# Redesigning a Three-Helix Minibinder Against a DUF4440 Domain-Containing Protein

The target is a DUF4440 domain-containing protein, and the binder is an 89-residue minibinder.

Target sequence: MEQQISELEQQRFNYLLNKQYDEFAALCDADLRYVHSSGAIDDLSSYLQKLKSGFYEYQQLDYDINQVIDMQDYVMVTGDFYAQVLVDGQPISLKNRALCIWKKRGDEFKFFMYQGTPFTK

Starting binder sequence, the first template: SEPVTEEEVEEALDKLEEAVEKLQNTTDPEEQKELVKEVDKYLAKLTLLIYMYKKENTSEEGQEAVEKFYDRKAELRDLAFPYIAKHRQ

Modelled complex:
């Protein structure tokens, strides 16, 4: 399970970094809730619109996993999320203590929720 | 099945460092593109390896090793970023 989750996180990052936004959307649950460390909230539709328009442009993504917790219908992943992103053309460096939730659908997982709290280290 | 060893993590960190050093010393755009892919590969591999090592090595010495692994990964990630940003336009 941990290997499968790590591969899914890497796949999510690769789709964002390579601007494969339709493939990213296929990894996502229809009810995605993405809470940015700024406090801004996106659902799948608004996140995709911002990605496709170039409002968000990811340049680097990395993750250090703290825990992978099997909660039956969901898998909770905690860890430290690192990103370099252009937000409306402005370079932003992110270090977030993050919670991700993947929703189980048979043998598949769908990206269901993200929330990150910024930290300085 | 088999426990992740400190040597396995160090080997992946060494490979990441080697890729970052090559990236810092090349001006060929096609070589840079391949090195960025290699950096991304070892960053991803380290995510899993360090986590698996941490789960199995809960002693104070193991936790100190994990902290050093994360610090070294972070340093290499930061060194690589200007080159990654240049080639991800």
């Amino acid at each position: 399970m941990e290997q499968q989750i790590s591969e899914l996180e890497q796949q999510r990052f690769n789709y964002l970094l390579n601007k494969q936004y339709d493939e990213f959307a296929a990894l996502c649950d229809a009810d995605l809730r993405y809470v940015h460390s700024s406090g801004a909230i996106d659902d799948l539709s608004s996140y995709l619109q911002k990605l496709k328009s170039g409002f968000y442009e990811y340049q680097q993504l990395d993750y250090d996993i703290n825990q992978v917790i099997d909660m039956q219908d969901y898998v909770m992943v905690t860890g430290d999320f690192y990103a370099q992103v252009l937000v409306d053309g402005q370079p932003i460096s992110l270090k977030n203590r993050a919670l991700c939730i993947w929703k189980k659908r048979g043998d598949e997982f769908k990206f269901f929720m993200y929330q990150g709290t910024p930290f300085t280290k | 099945s088999e426990p992740v060893t400190e040597e396995e993590v160090e080997e992946a960190l060494d490979k990441l460092e080697e890729a970052v050093e090559k990236l810092q010393n090349t001006t060929d755009p096609e070589e840079q593109k391949e090195l960025v892919k290699e950096v991304d590969k070892y960053l991803a591999k380290l995510t899993l390896l360090i986590y698996m090592y941490k789960k199995e090595n809960t002693s104070e010495e193991g936790q100190e090793a994990v902290e050093k692994f994360y610090d070294r990964k972070a340093e290499l990630r930061d060194l690589a970023f200007p080159y990654i940003a240049k080639h991800r336009q």

Every structure here is a computer model, and every effect on binding is a prediction drawn from such models, not a laboratory measurement.

## p.Arg88Trp

Arg88 sits near the end of the binder's third helix. In the template its side chain packs against Leu17 of the target and hydrogen-bonds to the backbone of the target's Gln59. The swap puts in tryptophan, which is large, aromatic and uncharged.

The variant comes out far behind in the prediction, so the template keeps Arg88. The model no longer settles on a confident placement of the binder, and no contact can be credited to Trp88. A likely reason is the loss of arginine's charged, strongly hydrogen-bonding group, which tryptophan's bulk does not replace.

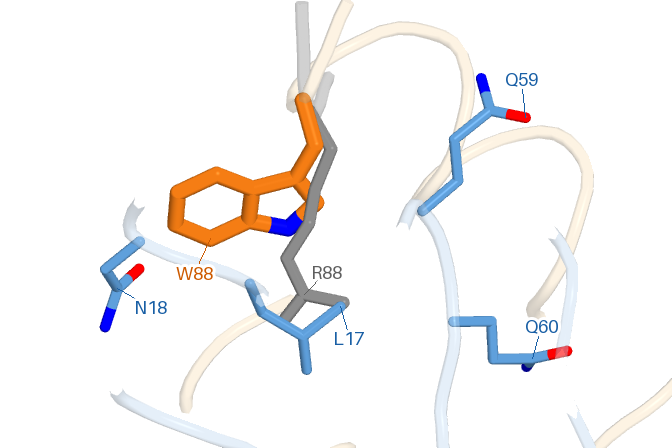
Close-up of p.Arg88Trp near target residues Leu17, Asn18, Gln59 and Gln60, with the old side chain in gray, the new one in orange and the target's residues in blue. Throughout, dashed lines are the polar contacts of just the one model drawn; the description keeps to bonds found in a majority of the models.

## p.Arg88Ile

The same arginine, with the same contacts to the target's Leu17 and Gln59, is now exchanged for isoleucine. This side chain is shorter, branched and purely hydrophobic.

Predicted affinity falls, though less steeply than with tryptophan, and the template stays unchanged. Ile88 packs on the target's Gln59, while the binder's Ile84, one turn earlier in the helix, picks up packing on Gln60. The hydrogen bond to the Gln59 backbone is gone. The inference is that added hydrophobic contact does not make up for the lost polar one.

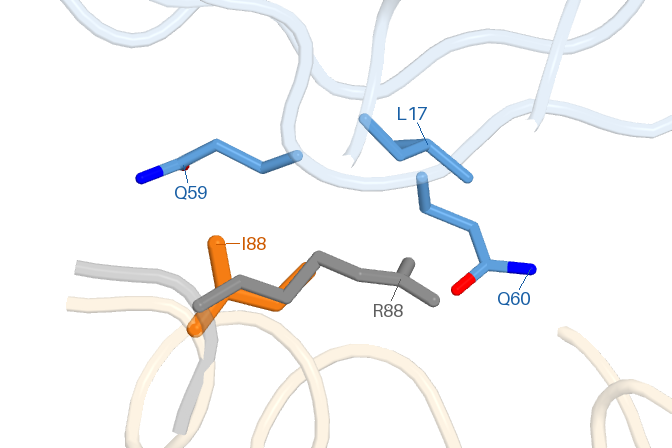
Close-up of p.Arg88Ile with target residues Leu17, Gln59 and Gln60.

## p.Phe81Met

Phe81 lies on the third helix, where its ring packs against Gln60 and Gln84 on the target's strands. The swap to methionine keeps a hydrophobic side chain but trades a flat, rigid ring for a flexible chain.

The variant is computed to be unfavorable, and Phe81 stays in the template. Yet Met81 still packs on both glutamines, and the binder's Ile84 gains packing on Gln60. The listed contacts therefore do not explain the drop. Methionine's greater flexibility may carry a cost, but that is only a guess.

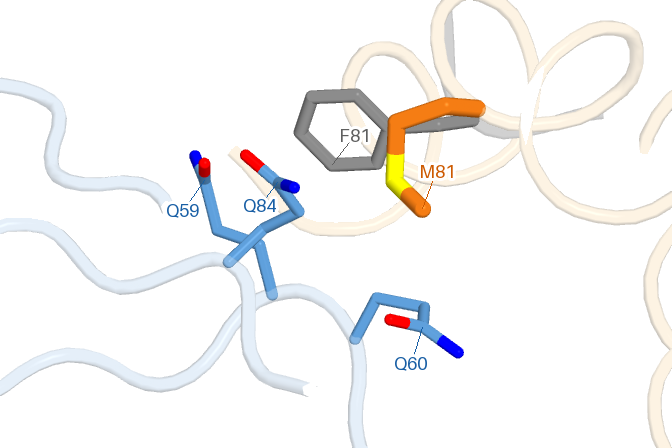
Close-up of p.Phe81Met with target residues Gln59, Gln60 and Gln84.

## p.Lys22Gln

Lys22 is on the binder's first helix and makes no steady contact with the target. Glutamine is also polar and of similar length, but it carries no charge, so the swap removes one positive charge from the binder.

The swap is predicted to be tolerated, with affinity essentially unchanged, and the template keeps its lysine. Gln22 makes no steady contact with the target either. The simplest reading is that this position lies too far from the interface for its side chain to matter much.

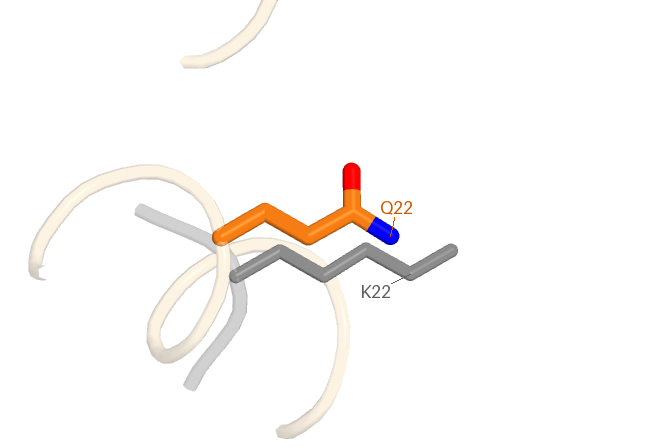
Close-up of p.Lys22Gln, with no target residue close enough to be drawn.

## p.Lys73Asn

Lys73, on the third helix, forms salt bridges with two acidic target residues, Asp62 and Asp64. Its side chain also hydrogen-bonds to the backbone of the target's Tyr63. Asparagine is shorter and neutral, though it can still form hydrogen bonds.

Here the prediction is strongly damaging, and the template retains Lys73. The modelled complex loses its confident arrangement, leaving no dependable contacts for Asn73. The probable cause is the missing positive charge: a neutral side chain cannot form a salt bridge with either aspartate.

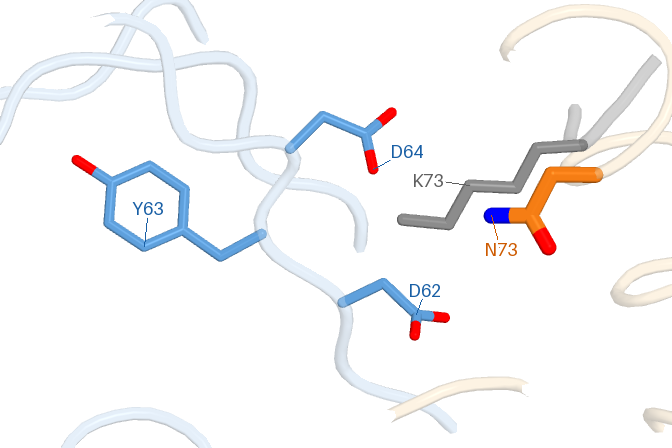
Close-up of p.Lys73Asn with target residues Asp62, Tyr63 and Asp64.

## p.Phe81Asn

Phe81 is changed again, this time to asparagine. The ring that packs on the target's Gln60 and Gln84 gives way to a small, polar side chain.

The variant comes out level with the template, which is left as it was. Asn81 packs on Gln84 but no longer on Gln60. The contacts alone would suggest a loss, so they do not explain the result. One possibility is that asparagine's polarity suits the neighboring glutamines well enough to offset its smaller surface. At the least, an aromatic ring does not appear to be essential here.

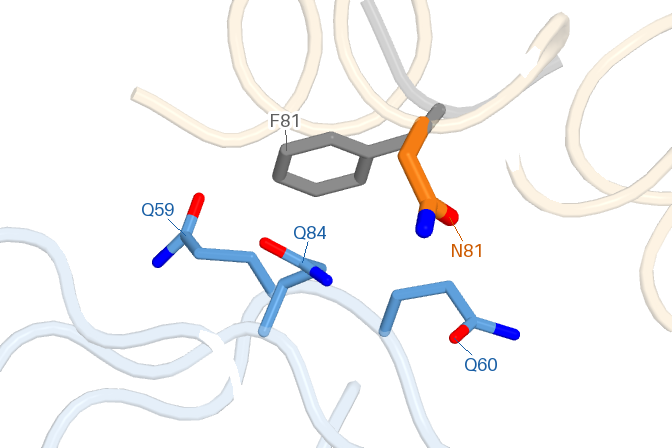
Close-up of p.Phe81Asn with target residues Gln59, Gln60 and Gln84.

## p.Lys54Ile

Lys54 is on the second helix, facing the target's Ile65 and Asn66. Its side chain hydrogen-bonds to the backbone of both residues and to the side chain of Asn66, and it also packs on Asn66. Isoleucine is hydrophobic and has no group able to hydrogen-bond.

The swap is computed to be highly unfavorable, so Lys54 remains. No confident interface is modelled, and Ile54 has no reliable contacts to describe. The likely explanation is that isoleucine cannot supply any of the lysine's hydrogen bonds to this strand.

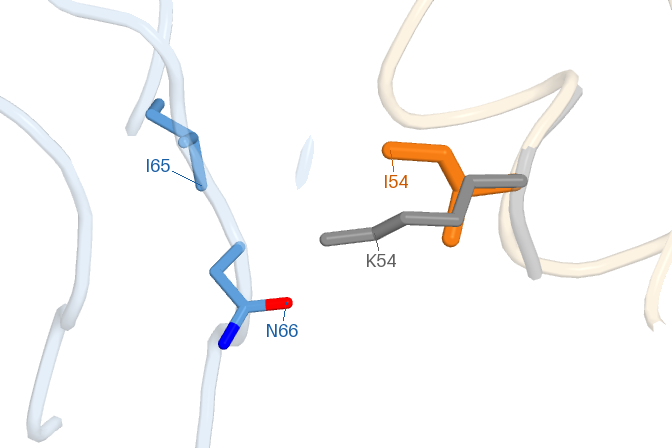
Close-up of p.Lys54Ile with target residues Ile65 and Asn66.

## p.Ala44Gly

Ala44 is on the second helix, where its small methyl group packs on the target's Gln10. Glycine removes that methyl group. It also generally makes a helix more flexible.

The variant comes out ahead in the prediction, and Gly44 is carried forward in the template. Gly44 only grazes the target's Ser6 and Gln10, and the binder's Tyr70 loses its hydrogen bond to the backbone of Ile65. Since the model shows contacts weakened rather than gained, they do not explain the improvement. Relief of slight crowding beside the target's helix is conceivable but not demonstrated.

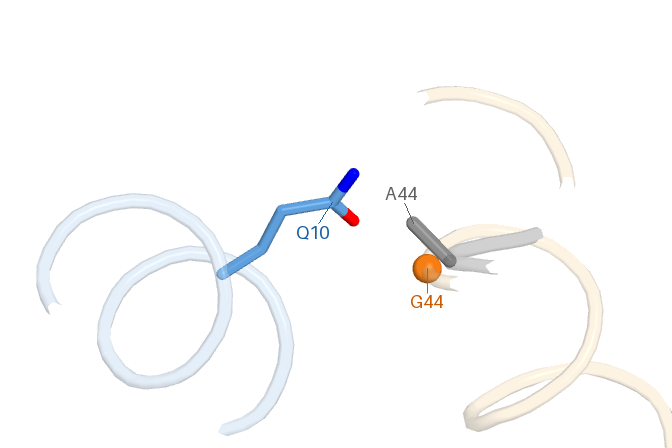
Close-up of p.Ala44Gly with target residue Gln10.

## p.Phe81Leu

In the template with Gly44, Phe81 packs on the target's Gln59, Gln60 and Gln84. The swap brings in leucine, which is hydrophobic like phenylalanine but smaller and not aromatic.

Predicted affinity falls sharply, and Phe81 is kept. Leu81 still packs on Gln60 and Gln84 but not on Gln59, while the binder's Ile84 gains packing on Gln60. Elsewhere, Leu43 no longer packs on the target's Asp62, and the backbone of Arg77 loses its hydrogen bond to Gln60. These scattered losses may contribute. Loss of the ring alone is a poor explanation, because asparagine was tolerated here in the earlier template.

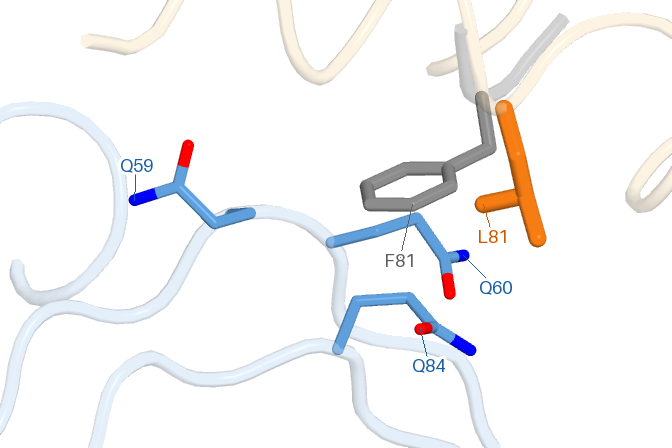
Close-up of p.Phe81Leu with target residues Gln59, Gln60 and Gln84.

## p.Lys41Thr

Lys41 is on the second helix, one turn before Gly44, and makes no steady contact with the target. Threonine is shorter and uncharged, with a branched side chain that is still polar.

This swap is predicted to be neutral, and the template keeps Lys41. Thr41 comes just close enough to graze the target's Gln10. So slight a touch would not be expected to add much, and the lysine had no target contact to lose.

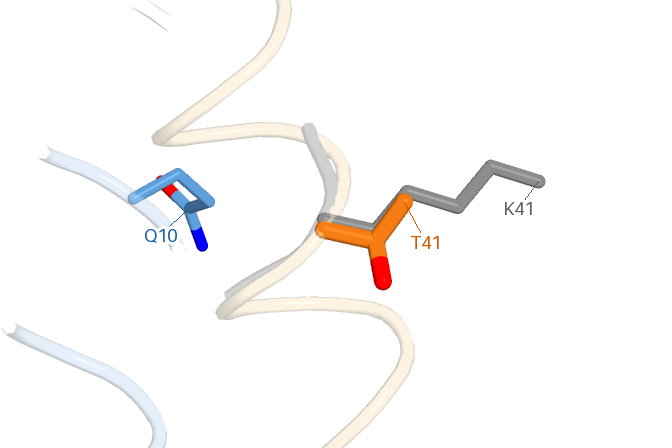
Close-up of p.Lys41Thr with target residue Gln10.

## p.Lys73Gly

Lys73 still bridges the target's Asp62 and Asp64 and hydrogen-bonds to the backbone of Tyr63. Glycine takes away the whole side chain, leaving neither charge nor reach.

The variant comes out far behind in the prediction, and the lysine stays. As with asparagine, the model finds no confident arrangement for the complex. The two results fit one inference: this acidic patch of the target needs a positive charge opposite it.

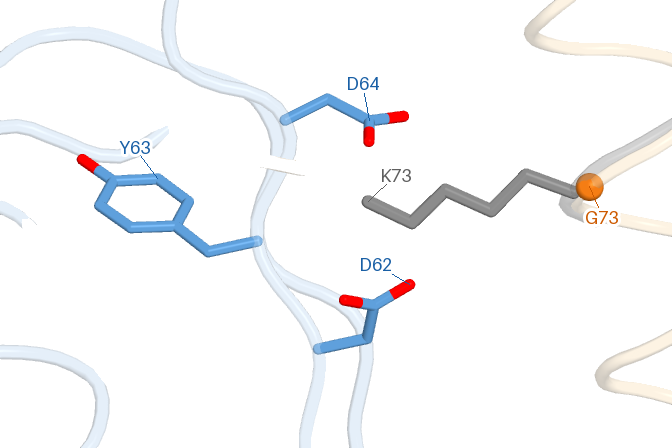
Close-up of p.Lys73Gly, with the variant laid onto the earlier design's pose, near target residues Asp62, Tyr63 and Asp64.

## p.Lys41Met

Lys41, which has no steady target contact, is next replaced by methionine. The new side chain is also long and flexible, but it is hydrophobic instead of charged.

Predicted affinity holds steady, and the template is not altered. Met41 makes no steady contact with the target. Together with the threonine result, this suggests that the position is permissive because it contributes little to the interface, whether its side chain is charged, polar or greasy.

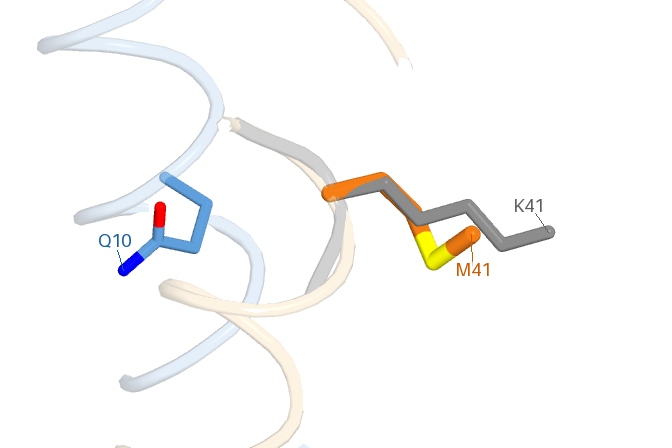
Close-up of p.Lys41Met with target residue Gln10.

## p.Tyr51Asp

Tyr51 occupies a central stretch of the second helix. It packs on five target residues, Glu2, Ile65, Asn66, Gln67 and Val68, and its side chain hydrogen-bonds to the backbone of Val68. Aspartate is much smaller and negatively charged.

The swap is predicted to be severely damaging, and Tyr51 is retained. The model offers no confident interface with Asp51 in place. The plainest inference is that aspartate is too small to replace the broad aromatic surface that spans these residues.

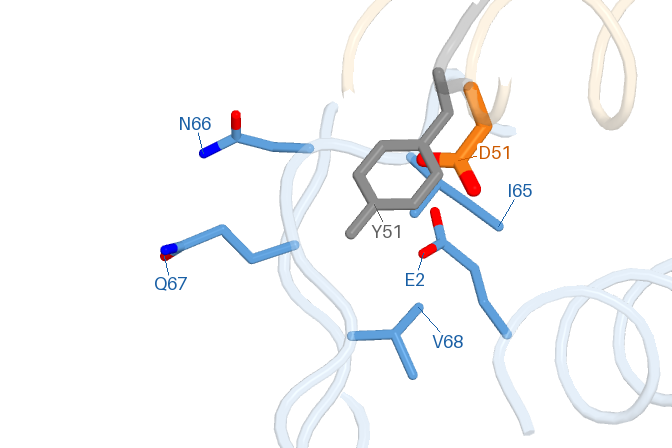
Close-up of p.Tyr51Asp with target residues Glu2, Ile65, Asn66, Gln67 and Val68.

## p.Tyr51Lys

The same tyrosine, with the same wide set of target contacts, is now swapped for lysine. Lysine is long and positively charged, so it could in principle attract the target's Glu2.

Once more the prediction shows a large loss, and the template keeps Tyr51. Again there is no confident placement of the complex. Since side chains of opposite charge both fail, charge is unlikely to be the main issue. What both lack is the tyrosine's aromatic ring.

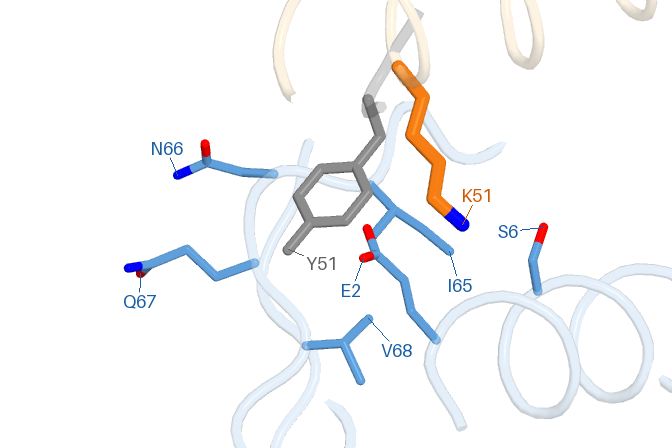
Close-up of p.Tyr51Lys with target residues Glu2, Ser6, Ile65, Asn66, Gln67 and Val68.

## p.Ile84Val

Ile84 is on the third helix, between Phe81 and Arg88, and lightly brushes the target's Gln59 and Gln60. Valine is also branched and hydrophobic, but one carbon smaller.

This variant is predicted to be advantageous, and Val84 joins Gly44 in the template. Val84 itself only skims Gln59. The notable change is nearby, where the side chain of the binder's Arg88 gains a hydrogen bond to the backbone of the target's Leu17. That added bond may account for the gain, although the contacts do not show how the smaller side chain leads to it.

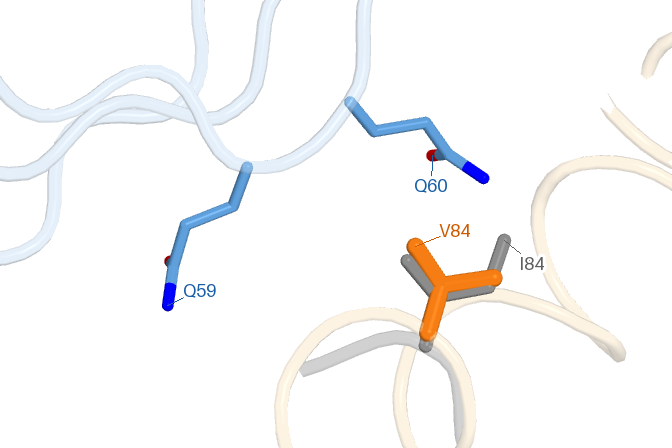
Close-up of p.Ile84Val with target residues Gln59 and Gln60.

## p.Gln32Glu

Gln32 is on the second helix, away from any steady contact with the target. Glutamate has nearly the same shape and size, so the swap chiefly adds a negative charge.

The variant is computed to be about equal to the template, which keeps Gln32. Glu32 makes no steady target contact either. With nothing from the target close by, the new charge probably has little to act on.

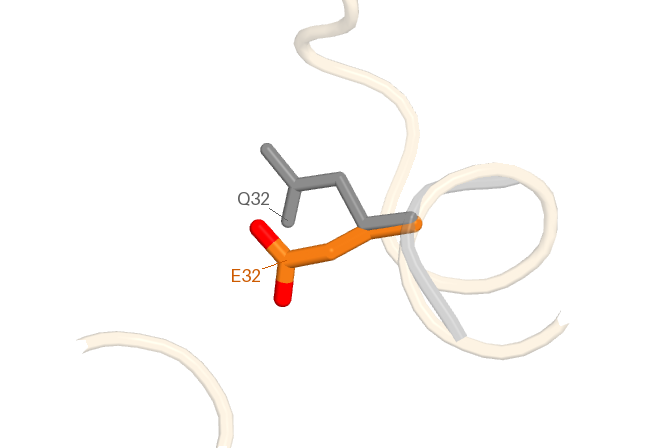
Close-up of p.Gln32Glu, with no target residue close enough to be drawn.

## p.Lys86Glu

Lys86 belongs to the third helix but has no steady contact with the target. Glutamate reverses its charge from positive to negative.

Even so, the swap is predicted to be tolerated, with no real change in affinity, and Lys86 stays. Glu86 likewise makes no steady contact with the target. Distance from the target is again the likely reason that a full charge reversal matters so little.

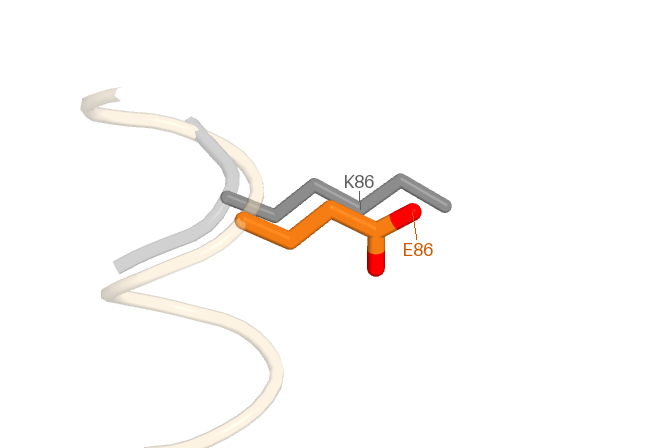
Close-up of p.Lys86Glu, with no target residue close enough to be drawn.

## p.Arg88Met

In the template with Gly44 and Val84, the side chain of Arg88 hydrogen-bonds to the backbone of both Leu17 and Gln59 of the target, and it packs on both residues. Methionine is long and flexible but uncharged and hydrophobic.

Predicted affinity falls by a large margin, so Arg88 is kept. Met88 has no steady contact with the target. Two hydrogen bonds appear elsewhere, from Lys54 to the backbone of the target's Asn66 and from Tyr70 to that of Ile65, but they do not rescue the prediction. The likely cause is the loss of arginine's polar contacts, which methionine cannot form in the same way.

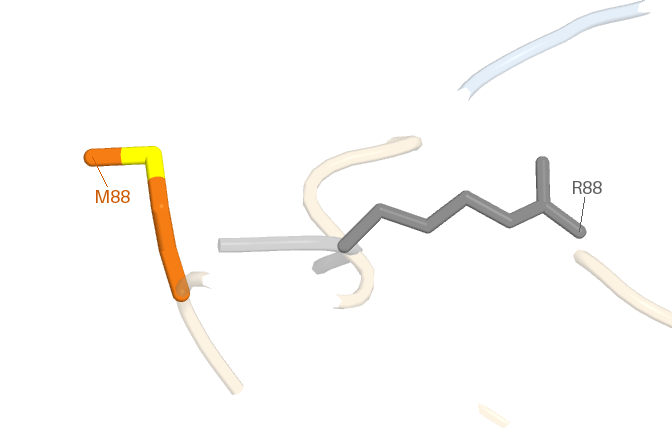
Close-up of p.Arg88Met, with the old binder laid onto the new pose and no target residue close enough to be drawn.

## p.Arg77Lys

Arg77 is on the third helix. It forms a salt bridge with the target's Asp62, packs on Gln60, Asp62 and Tyr82, and hydrogen-bonds to Gln60 through its backbone. Lysine keeps the positive charge on a slimmer side chain.

The variant finishes level with the template, and Arg77 remains. Lys77 keeps the salt bridge and the packing on Asp62 but loses its other contacts. Elsewhere, Leu43 stops packing on Asp62, and Lys73 loses its hydrogen bond to the Tyr63 backbone. The preserved charge pairing may be what holds the prediction steady despite these losses.

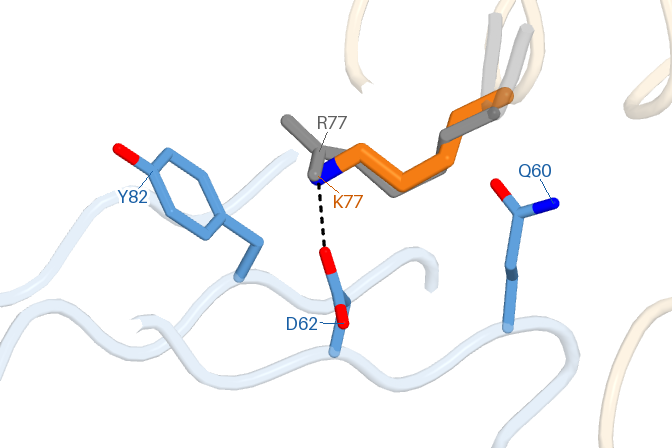
Close-up of p.Arg77Lys with target residues Gln60, Asp62 and Tyr82.

## The Final Design

The best design overall is the template carrying p.Ala44Gly and p.Ile84Val. It is predicted to bind far better than the starting design, with a confidently modelled interface.

Final binder sequence: SEPVTEEEVEEALDKLEEAVEKLQNTTDPEEQKELVKEVDKYLGKLTLLIYMYKKENTSEEGQEAVEKFYDRKAELRDLAFPYVAKHRQ

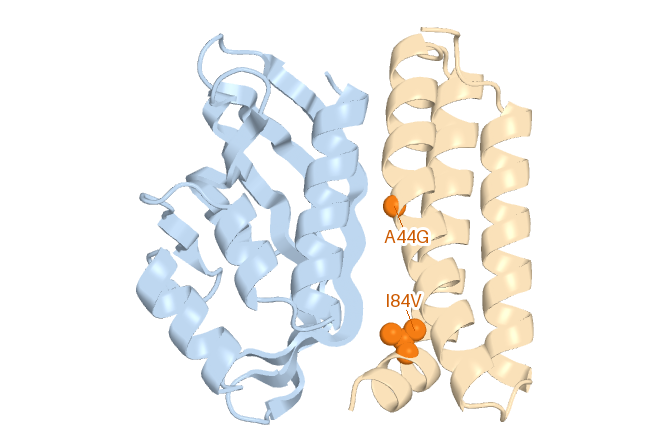
The whole final complex, with the target in pale blue, the binder in pale orange, and the side chains that differ from the start shown as orange spheres.

## What This Target Wants from a Binder

The predictions favor a binder that meets the target's strands with a few well-placed polar and aromatic side chains. Position 73 calls for a positive charge facing Asp62 and Asp64, since neither neutral replacement held up. Position 77 also pairs with Asp62, and there lysine serves about as well as arginine. Position 54 favors lysine, which can hydrogen-bond along the strand at Ile65 and Asn66, over a hydrophobic isoleucine.

Position 51 favors a large aromatic side chain: tyrosine spans Glu2 and the stretch from Ile65 to Val68, and neither charged replacement was tolerated. Position 88 favors arginine, which reaches the backbones of Leu17 and Gln59. All three uncharged, mainly hydrophobic replacements there were predicted to be worse.

Smaller side chains are favored at two positions, glycine at 44 and valine at 84, though the contacts explain the first not at all and the second only in part. Position 81 resists a simple rule: methionine and leucine fell behind, while asparagine matched phenylalanine, so keeping phenylalanine is the cautious choice.

Positions 22, 32, 41 and 86 make no steady contact with the target and accepted every swap tried, so they are poor places to look for large gains. The changes to avoid are those that strip the positive charge from 73, the aromatic ring from 51, or the hydrogen-bonding side chains from 54 and 88.